The target is VapC, a bacterial ribonuclease, and the binder is a 121-residue nanobody. The site is a mostly helical surface bordered by loops, with nonpolar patches lying between charged side chains.

Target sequence: MIVVDASAVVEVILDTPAAERIAKLFFDSGESLHAPHLLDVEVAQVLRRLAATGFVEAGRARGALADLADLQVVRYPHDVLLPRVWELRHNVSAYDAVYVALAETLDAKLLTGDRRLAAAIGHLHVETI

Starting nanobody: QWQLVESGGGLVQAGGSLRLSCTASGFTIYDFALGWYRQTAGNEREWVAFIDADGDTDYADSVEGRFTISRDNAKNTVYLQMNSLKPEDTAVYYCAASLEFGGHPLSFKYWGQGTPVTVSS

Modelled complex:
Amino acid sequence: MIVVDASAVVEVILDTPAAERIAKLFFDSGESLHAPHLLDVEVAQVLRRLAATGFVEAGRARGALADLADLQVVRYPHDVLLPRVWELRHNVSAYDAVYVALAETLDAKLLTGDRRLAAAIGHLHVETI
Amino acid sequence: QWQLVESGGGLVQAGGSLRLSCTASGFTIYDFALGWYRQTAGNEREWVAFIDADGDTDYADSVEGRFTISRDNAKNTVYLQMNSLKPEDTAVYYCAASLEFGGHPLSFKYWGQGTPVTVSS
Repeated sequence: MIVVDASAVVEVILDTPAAERIAKLFFDSGESLHAPHLLDVEVAQVLRRLAATGFVEAGRARGALADLADLQVVRYPHDVLLPRVWELRHNVSAYDAVYVALAETLDAKLLTGDRRLAAAIGHLHVETI
Repeated sequence: QWQLVESGGGLVQAGGSLRLSCTASGFTIYDFALGWYRQTAGNEREWVAFIDADGDTDYADSVEGRFTISRDNAKNTVYLQMNSLKPEDTAVYYCAASLEFGGHPLSFKYWGQGTPVTVSS
């Protein structure tokens, strides 16, 4: 099982220069992809920001949001994760902590672009993208 | 509608200093990582310096100790202070911006038009 964060997913659904490498990390092991429901909101916010600046055309951003719905990711509610999110409050933001807590619960690898997150939680198998 | 505009380039003698500026318009830089790249004729663009949205920096080995990148979010500007300049630093210098999310800059970049720097021996 692999827990994926929004930065990794955005690269894939926008088909950025890094998309091929990240897609290999997602799919080459044959492991299932997992994320908290927060993933959807974070991806939508990134796409909104990129479209508002004109860095990504609005039609392309809307298409990427539709592609998120087609991505085979198992989504999880936050409420059972919150006690662990609170324990992590001195190391990472609550936004990052929910991905960490999910990865702990599933005994899963966490794929993230955040090197500081990898350093802050050395007890997880964190792979940086 | 967005722009990145570099300025501060020019001709300088070896051992001299220049300060490059890159000012963004049409967007605010507070959630962007920014970098400086340089290009000589017939070559690919070479990475020079990087600063993330939190202010953390990194440098190419060829410039570390001589160049300093900084940002001023209030002025929507990133700077490159170039000291102890060498003829090898002669290039067109480009500013680049990437939206940062989750502490990670996205891989695709938005480029300025470049500012030429010539270091004479």

Numbering runs sequentially along each chain, not by an antibody scheme. The nanobody's CDR1 loop meets target R49, T53 and F55, while aspartates in CDR2 pair with target R116. CDR3 spreads across target residues that include S7, V10, E11, T16 and V46. All structures and binding changes described here are computed predictions, and none has been checked by experiment.

What is the verdict on F27R with L99P? In the starting nanobody, F27 of CDR1 rests against target T53 and F55, and L99 of CDR3 against target R49 and L50.

Prediction: Unfavorable, with weaker binding. The mutant cannot be placed reliably on the target. Arginine brings a charge to a nonpolar contact, and proline may distort CDR3, so either could be responsible. The starting design remains the current lead.

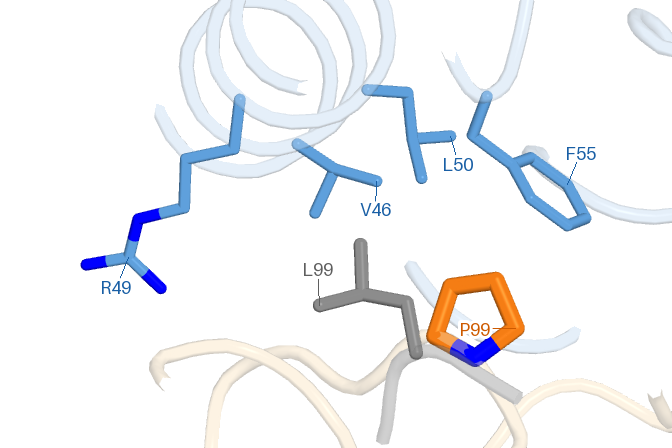
L99P beside target V46, R49, L50 and F55, with the old side chain gray, the new one orange and target residues blue. In every panel, a dashed line is a polar contact in that particular model; some don't hold up in repeat predictions, and the text doesn't count them.

Would G102P with Y110F, both in CDR3, hurt how the binder sticks? G102 only grazes target D114, while Y110 lies against target F55 and hydrogen-bonds to its backbone.

Prediction: Yes, badly, and the pair is dropped. No dependable binding geometry emerges. Phenylalanine lacks tyrosine's hydrogen-bonding hydroxyl, and proline restricts a backbone that glycine leaves flexible, but their effects cannot be separated.

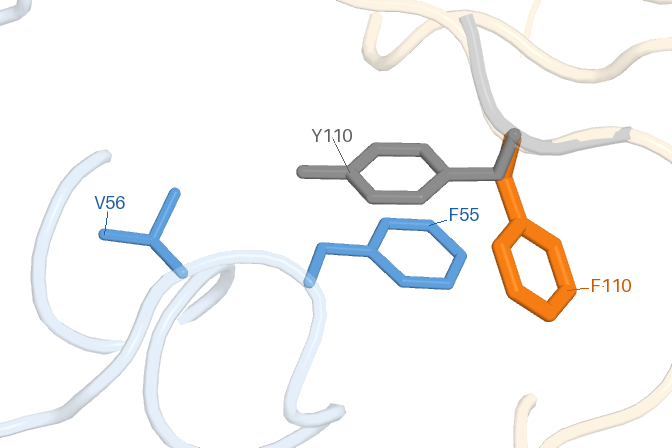
Y110F, overlaid on the earlier design's pose, near target F55 and V56.

Do D31W and F101M leave affinity intact? D31 in CDR1 forms a salt bridge with target R49, and F101 in CDR3 sits against target A6, S7, E42 and V46.

Prediction: No, affinity drops, so the current lead stands. The new contacts are uncertain. Giving up a charge pair, or trading a flat ring for a flexible chain, could explain the decline.

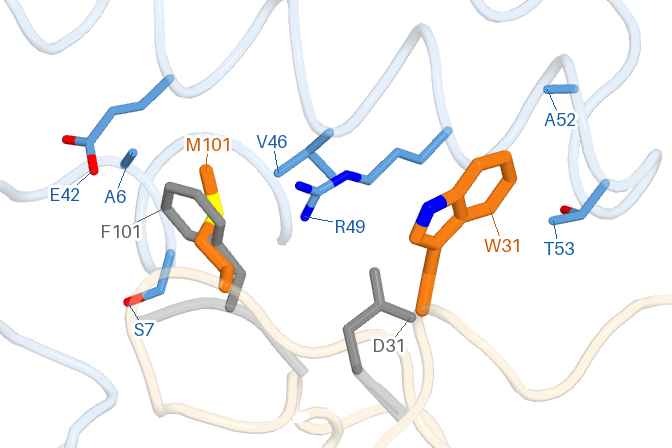
F101M and D31W among target A6, S7, E42, V46, R49, A52 and T53.

How does F32G rate as a modification? The ring of F32, in CDR1, touches target F55.

Prediction: Harmful, most likely, and it is not kept. The model settles on no trustworthy arrangement. Glycine has no side chain, so it probably leaves a gap in the aromatic cluster around target F55 and may also loosen CDR1.

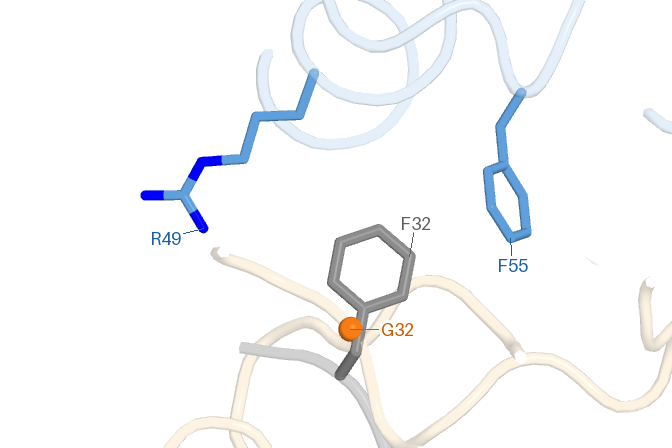
F32G near target R49 and F55.

Does L106N improve binding? L106 in CDR3 leans on V10 and E11 in a target helix.

Prediction: No, it makes binding far worse, and leucine stays. Where this mutant would sit is unclear. Asparagine is close to leucine in size but polar, which suggests that the surface around target V10 needs a nonpolar partner.

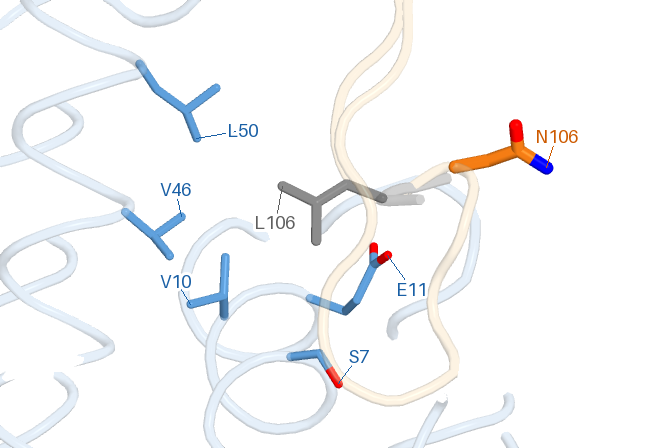
L106N, overlaid on the earlier design's pose, with target S7, V10, E11, V46 and L50.

Should H104Y be avoided? H104 in CDR3 touches target S7 and G113 and hydrogen-bonds to the G113 backbone.

Prediction: No, it boosts binding, and this mutant becomes the current lead. Y104 still touches target S7 and G113 and now reaches E11 and I129. The hydrogen bond to G113 disappears, as does one from binder T28 to target R49. The larger ring's broader packing seems to outweigh both losses.

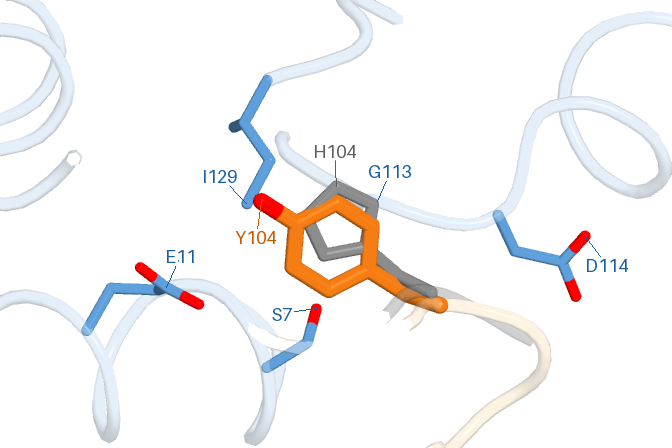
H104Y among target S7, E11, G113, D114 and I129.

What is the binding verdict on F32Y with Y110R? In the current lead, both F32 in CDR1 and Y110 in CDR3 press against target F55.

Prediction: Unfavorable, as binding weakens, and neither is retained. Both new side chains still touch target F55, and R110 hydrogen-bonds to the target T53 backbone. Binder L99 gains target T53 and F55, and binder L106 gains target L50. However, the binder's framework residue W2 leaves F55, and its F27 leaves both T53 and F55. Disrupting that aromatic cluster may cost more than the new contacts return.

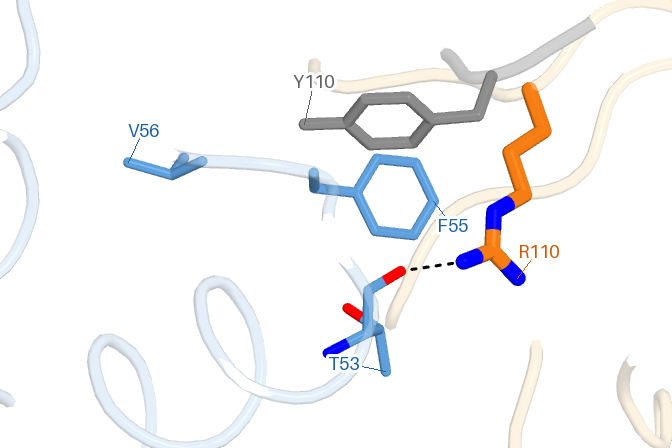
Y110R beside target T53, F55 and V56.

Would D31E hurt the binder's hold? D31 is the CDR1 residue salt-bridged to target R49.

Prediction: Yes, it is expected to hurt, so aspartate stays. E31 keeps the salt bridge and also lies against R49, so the contacts do not explain the drop. The longer side chain may be more costly to hold in place.

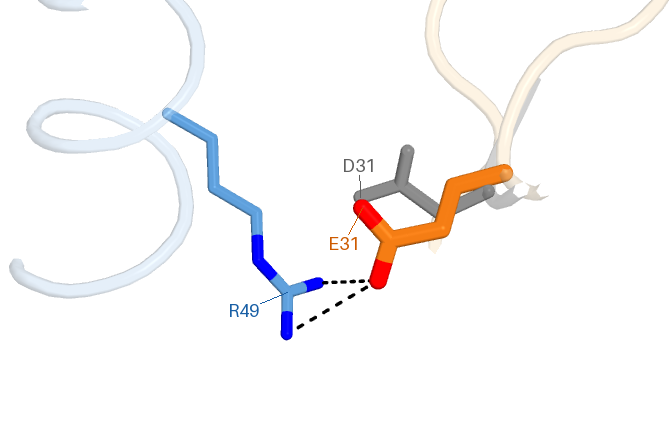
D31E next to target R49.

Does affinity stay intact with Y30D and L106V? Y30 in CDR1 hydrogen-bonds to target R49 in the current lead, and L106 in CDR3 contacts target V10 and E11.

Prediction: No, it falls sharply, and the pair is set aside. The modelled complex is too uncertain to read. Valine may be too short to cover the target helix, and aspartate may not reach R49 as tyrosine does, but neither substitution is tested alone.

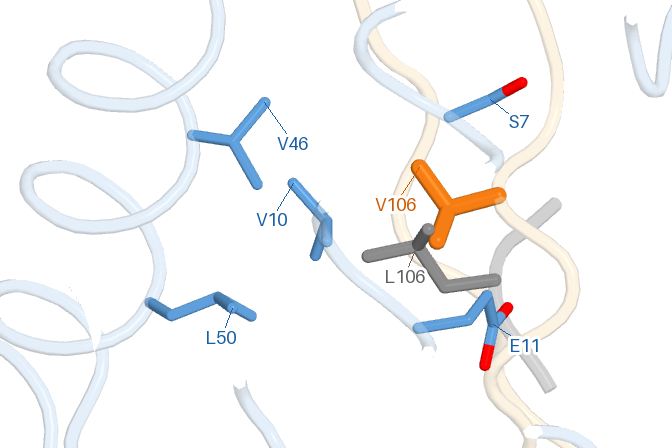
L106V with target S7, V10, E11, V46 and L50.

How does S107T rate? S107 in CDR3 touches target P17 and hydrogen-bonds to target E11, T16 and the backbone of A18.

Prediction: Neutral, most likely, and the current lead keeps serine. T107 preserves the hydrogen bonds and rests on target E11 and A18 instead of P17, while binder L106 loses touch with E11. The hydroxyl that serine and threonine share appears to be what matters.

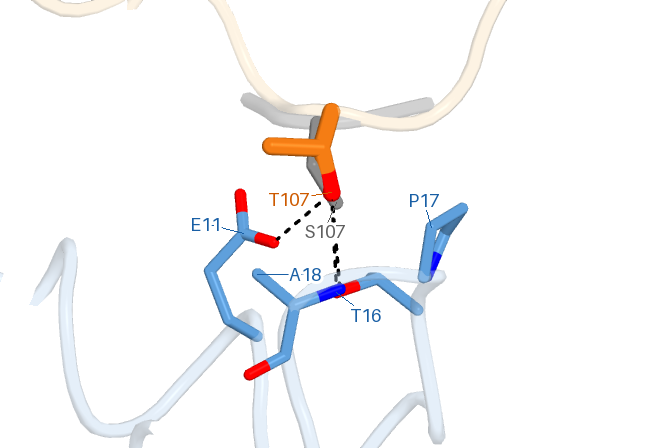
S107T among target E11, T16, P17 and A18.

Does F27S with L106M improve binding? F27 in CDR1 covers target T53 and F55, and L106 in CDR3 covers target V10 and E11.

Prediction: No, binding worsens, and the current lead is unchanged. S27 trades the ring's packing for a hydrogen bond to target R49, and M106 holds only V10. Elsewhere, binder T28 gains a hydrogen bond to R49, binder F32 reaches T53, and binder F108 shifts from target L14 to F55. These gains apparently fail to make up for the lost packing.

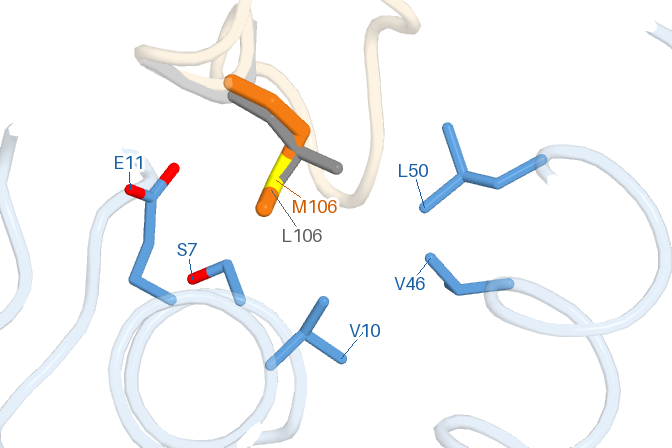
L106M near target S7, V10, E11, V46 and L50.

Should F101W with Y104F be avoided? Within CDR3, F101 now touches target A6, E42 and V46, and Y104 touches target S7, E11, G113 and I129.

Prediction: Yes, binding drops steeply, so neither carries forward. W101 keeps target E42 and V46 but exchanges A6 for Q45, while F104 retains only G113. Tryptophan may be too bulky, and tyrosine's hydroxyl may help seat its ring, though the share of each is unknown.

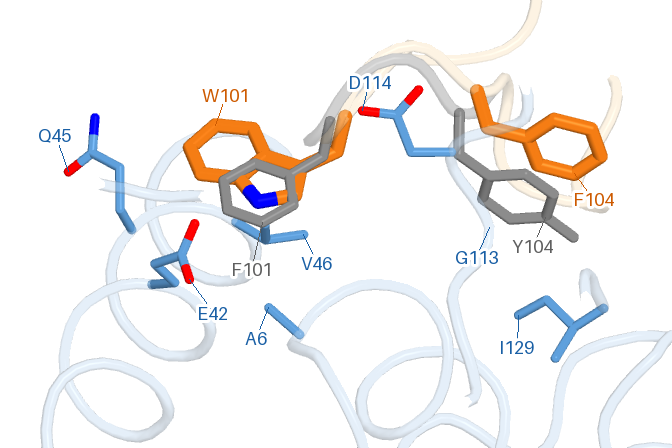
F101W and Y104F with target A6, E42, Q45, V46, G113, D114 and I129.

What is the verdict on T28G with G103N? T28 in CDR1 has no consistent target contact in the current lead, and G103 in CDR3 just brushes target D114.

Prediction: Favorable, with stronger binding, so both join H104Y in the current lead. The G28 backbone hydrogen-bonds to target R49, while N103 rests against D114 and hydrogen-bonds to it. An amide suits that carboxylate, and glycine may let CDR1 settle toward R49. Either or both could supply the gain.

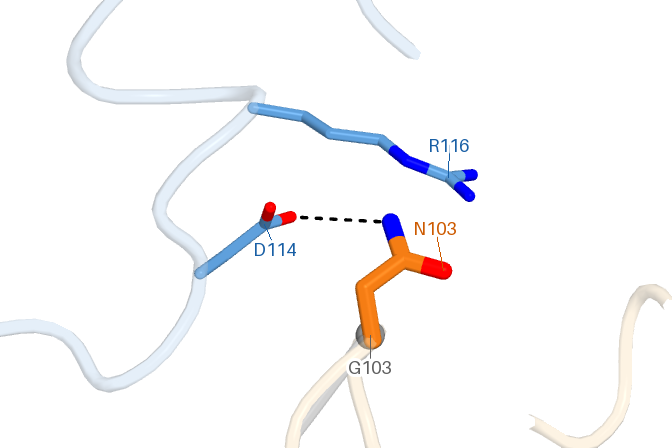
G103N beside target D114 and R116.

Would N103S hurt how the binder sticks? N103 provides that CDR3 packing and hydrogen bond with target D114.

Prediction: Yes, severely, so asparagine stays. S103 touches target R116 instead of D114. Binder Y110 also loses its hydrogen bond to the target F55 backbone, although binder Y30 gains packing against target R49. Serine is probably too short to engage D114 in the same way.

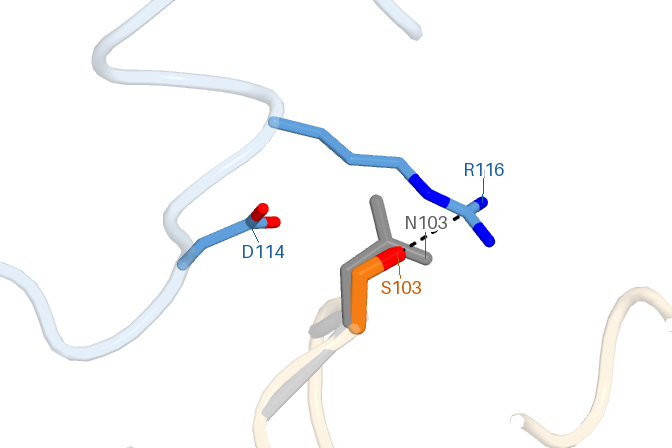
N103S near target D114 and R116.

Does F108L leave affinity as it is? F108 in CDR3 lies across target L14, T16 and P17.

Prediction: No, affinity actually increases, and the substitution enters the current lead. L108 touches only target T16, so the contacts do not account for the gain. A smaller nonpolar side chain may simply fit more easily beside this target loop.

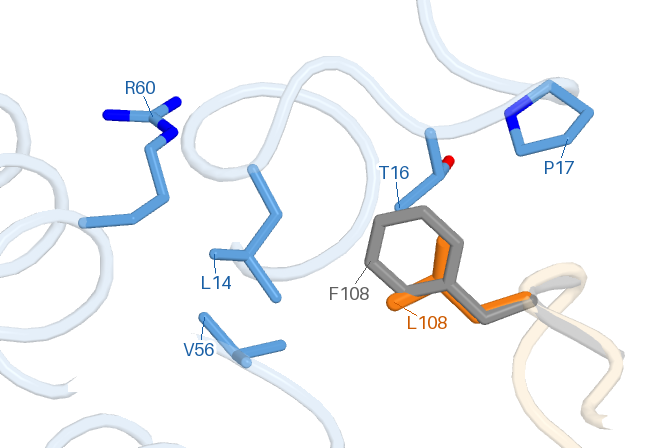
F108L with target L14, T16, P17, V56 and R60.

Which design ranks highest overall? It is the one carrying T28G, G103N, H104Y and F108L, which is predicted to bind far better than the starting nanobody.

Its sequence: QWQLVESGGGLVQAGGSLRLSCTASGFGIYDFALGWYRQTAGNEREWVAFIDADGDTDYADSVEGRFTISRDNAKNTVYLQMNSLKPEDTAVYYCAASLEFGNYPLSLKYWGQGTPVTVSS

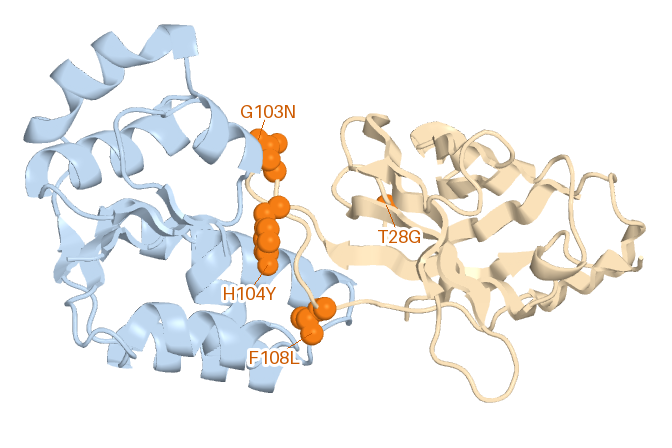
The whole final complex, with the target pale blue, the binder pale orange and the side chains that differ from the start as orange spheres.

What does this target want from a binder? The predictions favor an aromatic cluster around target F55, supplied by binder W2, F27, F32 and Y110, with the tyrosine also bonding to the target backbone. They favor acidic partners for the target's arginines: binder D31, rather than glutamate, for R49, and binder D52, D54 and D56 for R116, although those three are never varied. Binder G28 adds a backbone hydrogen bond to R49.

CDR3 carries much of the remaining modelled interface. Its L99, F101 and L106 cover target A6, V10, V46 and L50. Its preferred residues also include asparagine at 103 for target D114, tyrosine at 104 reaching target E11 and I129, serine or threonine at 107 for the hydrogen bonds around target E11 and T16, and leucine over phenylalanine at 108.

Among single binder substitutions, the predictions argue against stripping the ring from 32, lengthening the acid at 31, shortening 103 to serine and putting polar asparagine at 106. With less certainty, because these come in pairs, they also disfavor proline at 99 or 102, aspartate at 30, and the tested replacements for F27, F101, Y104 and Y110, along with valine or methionine in place of L106.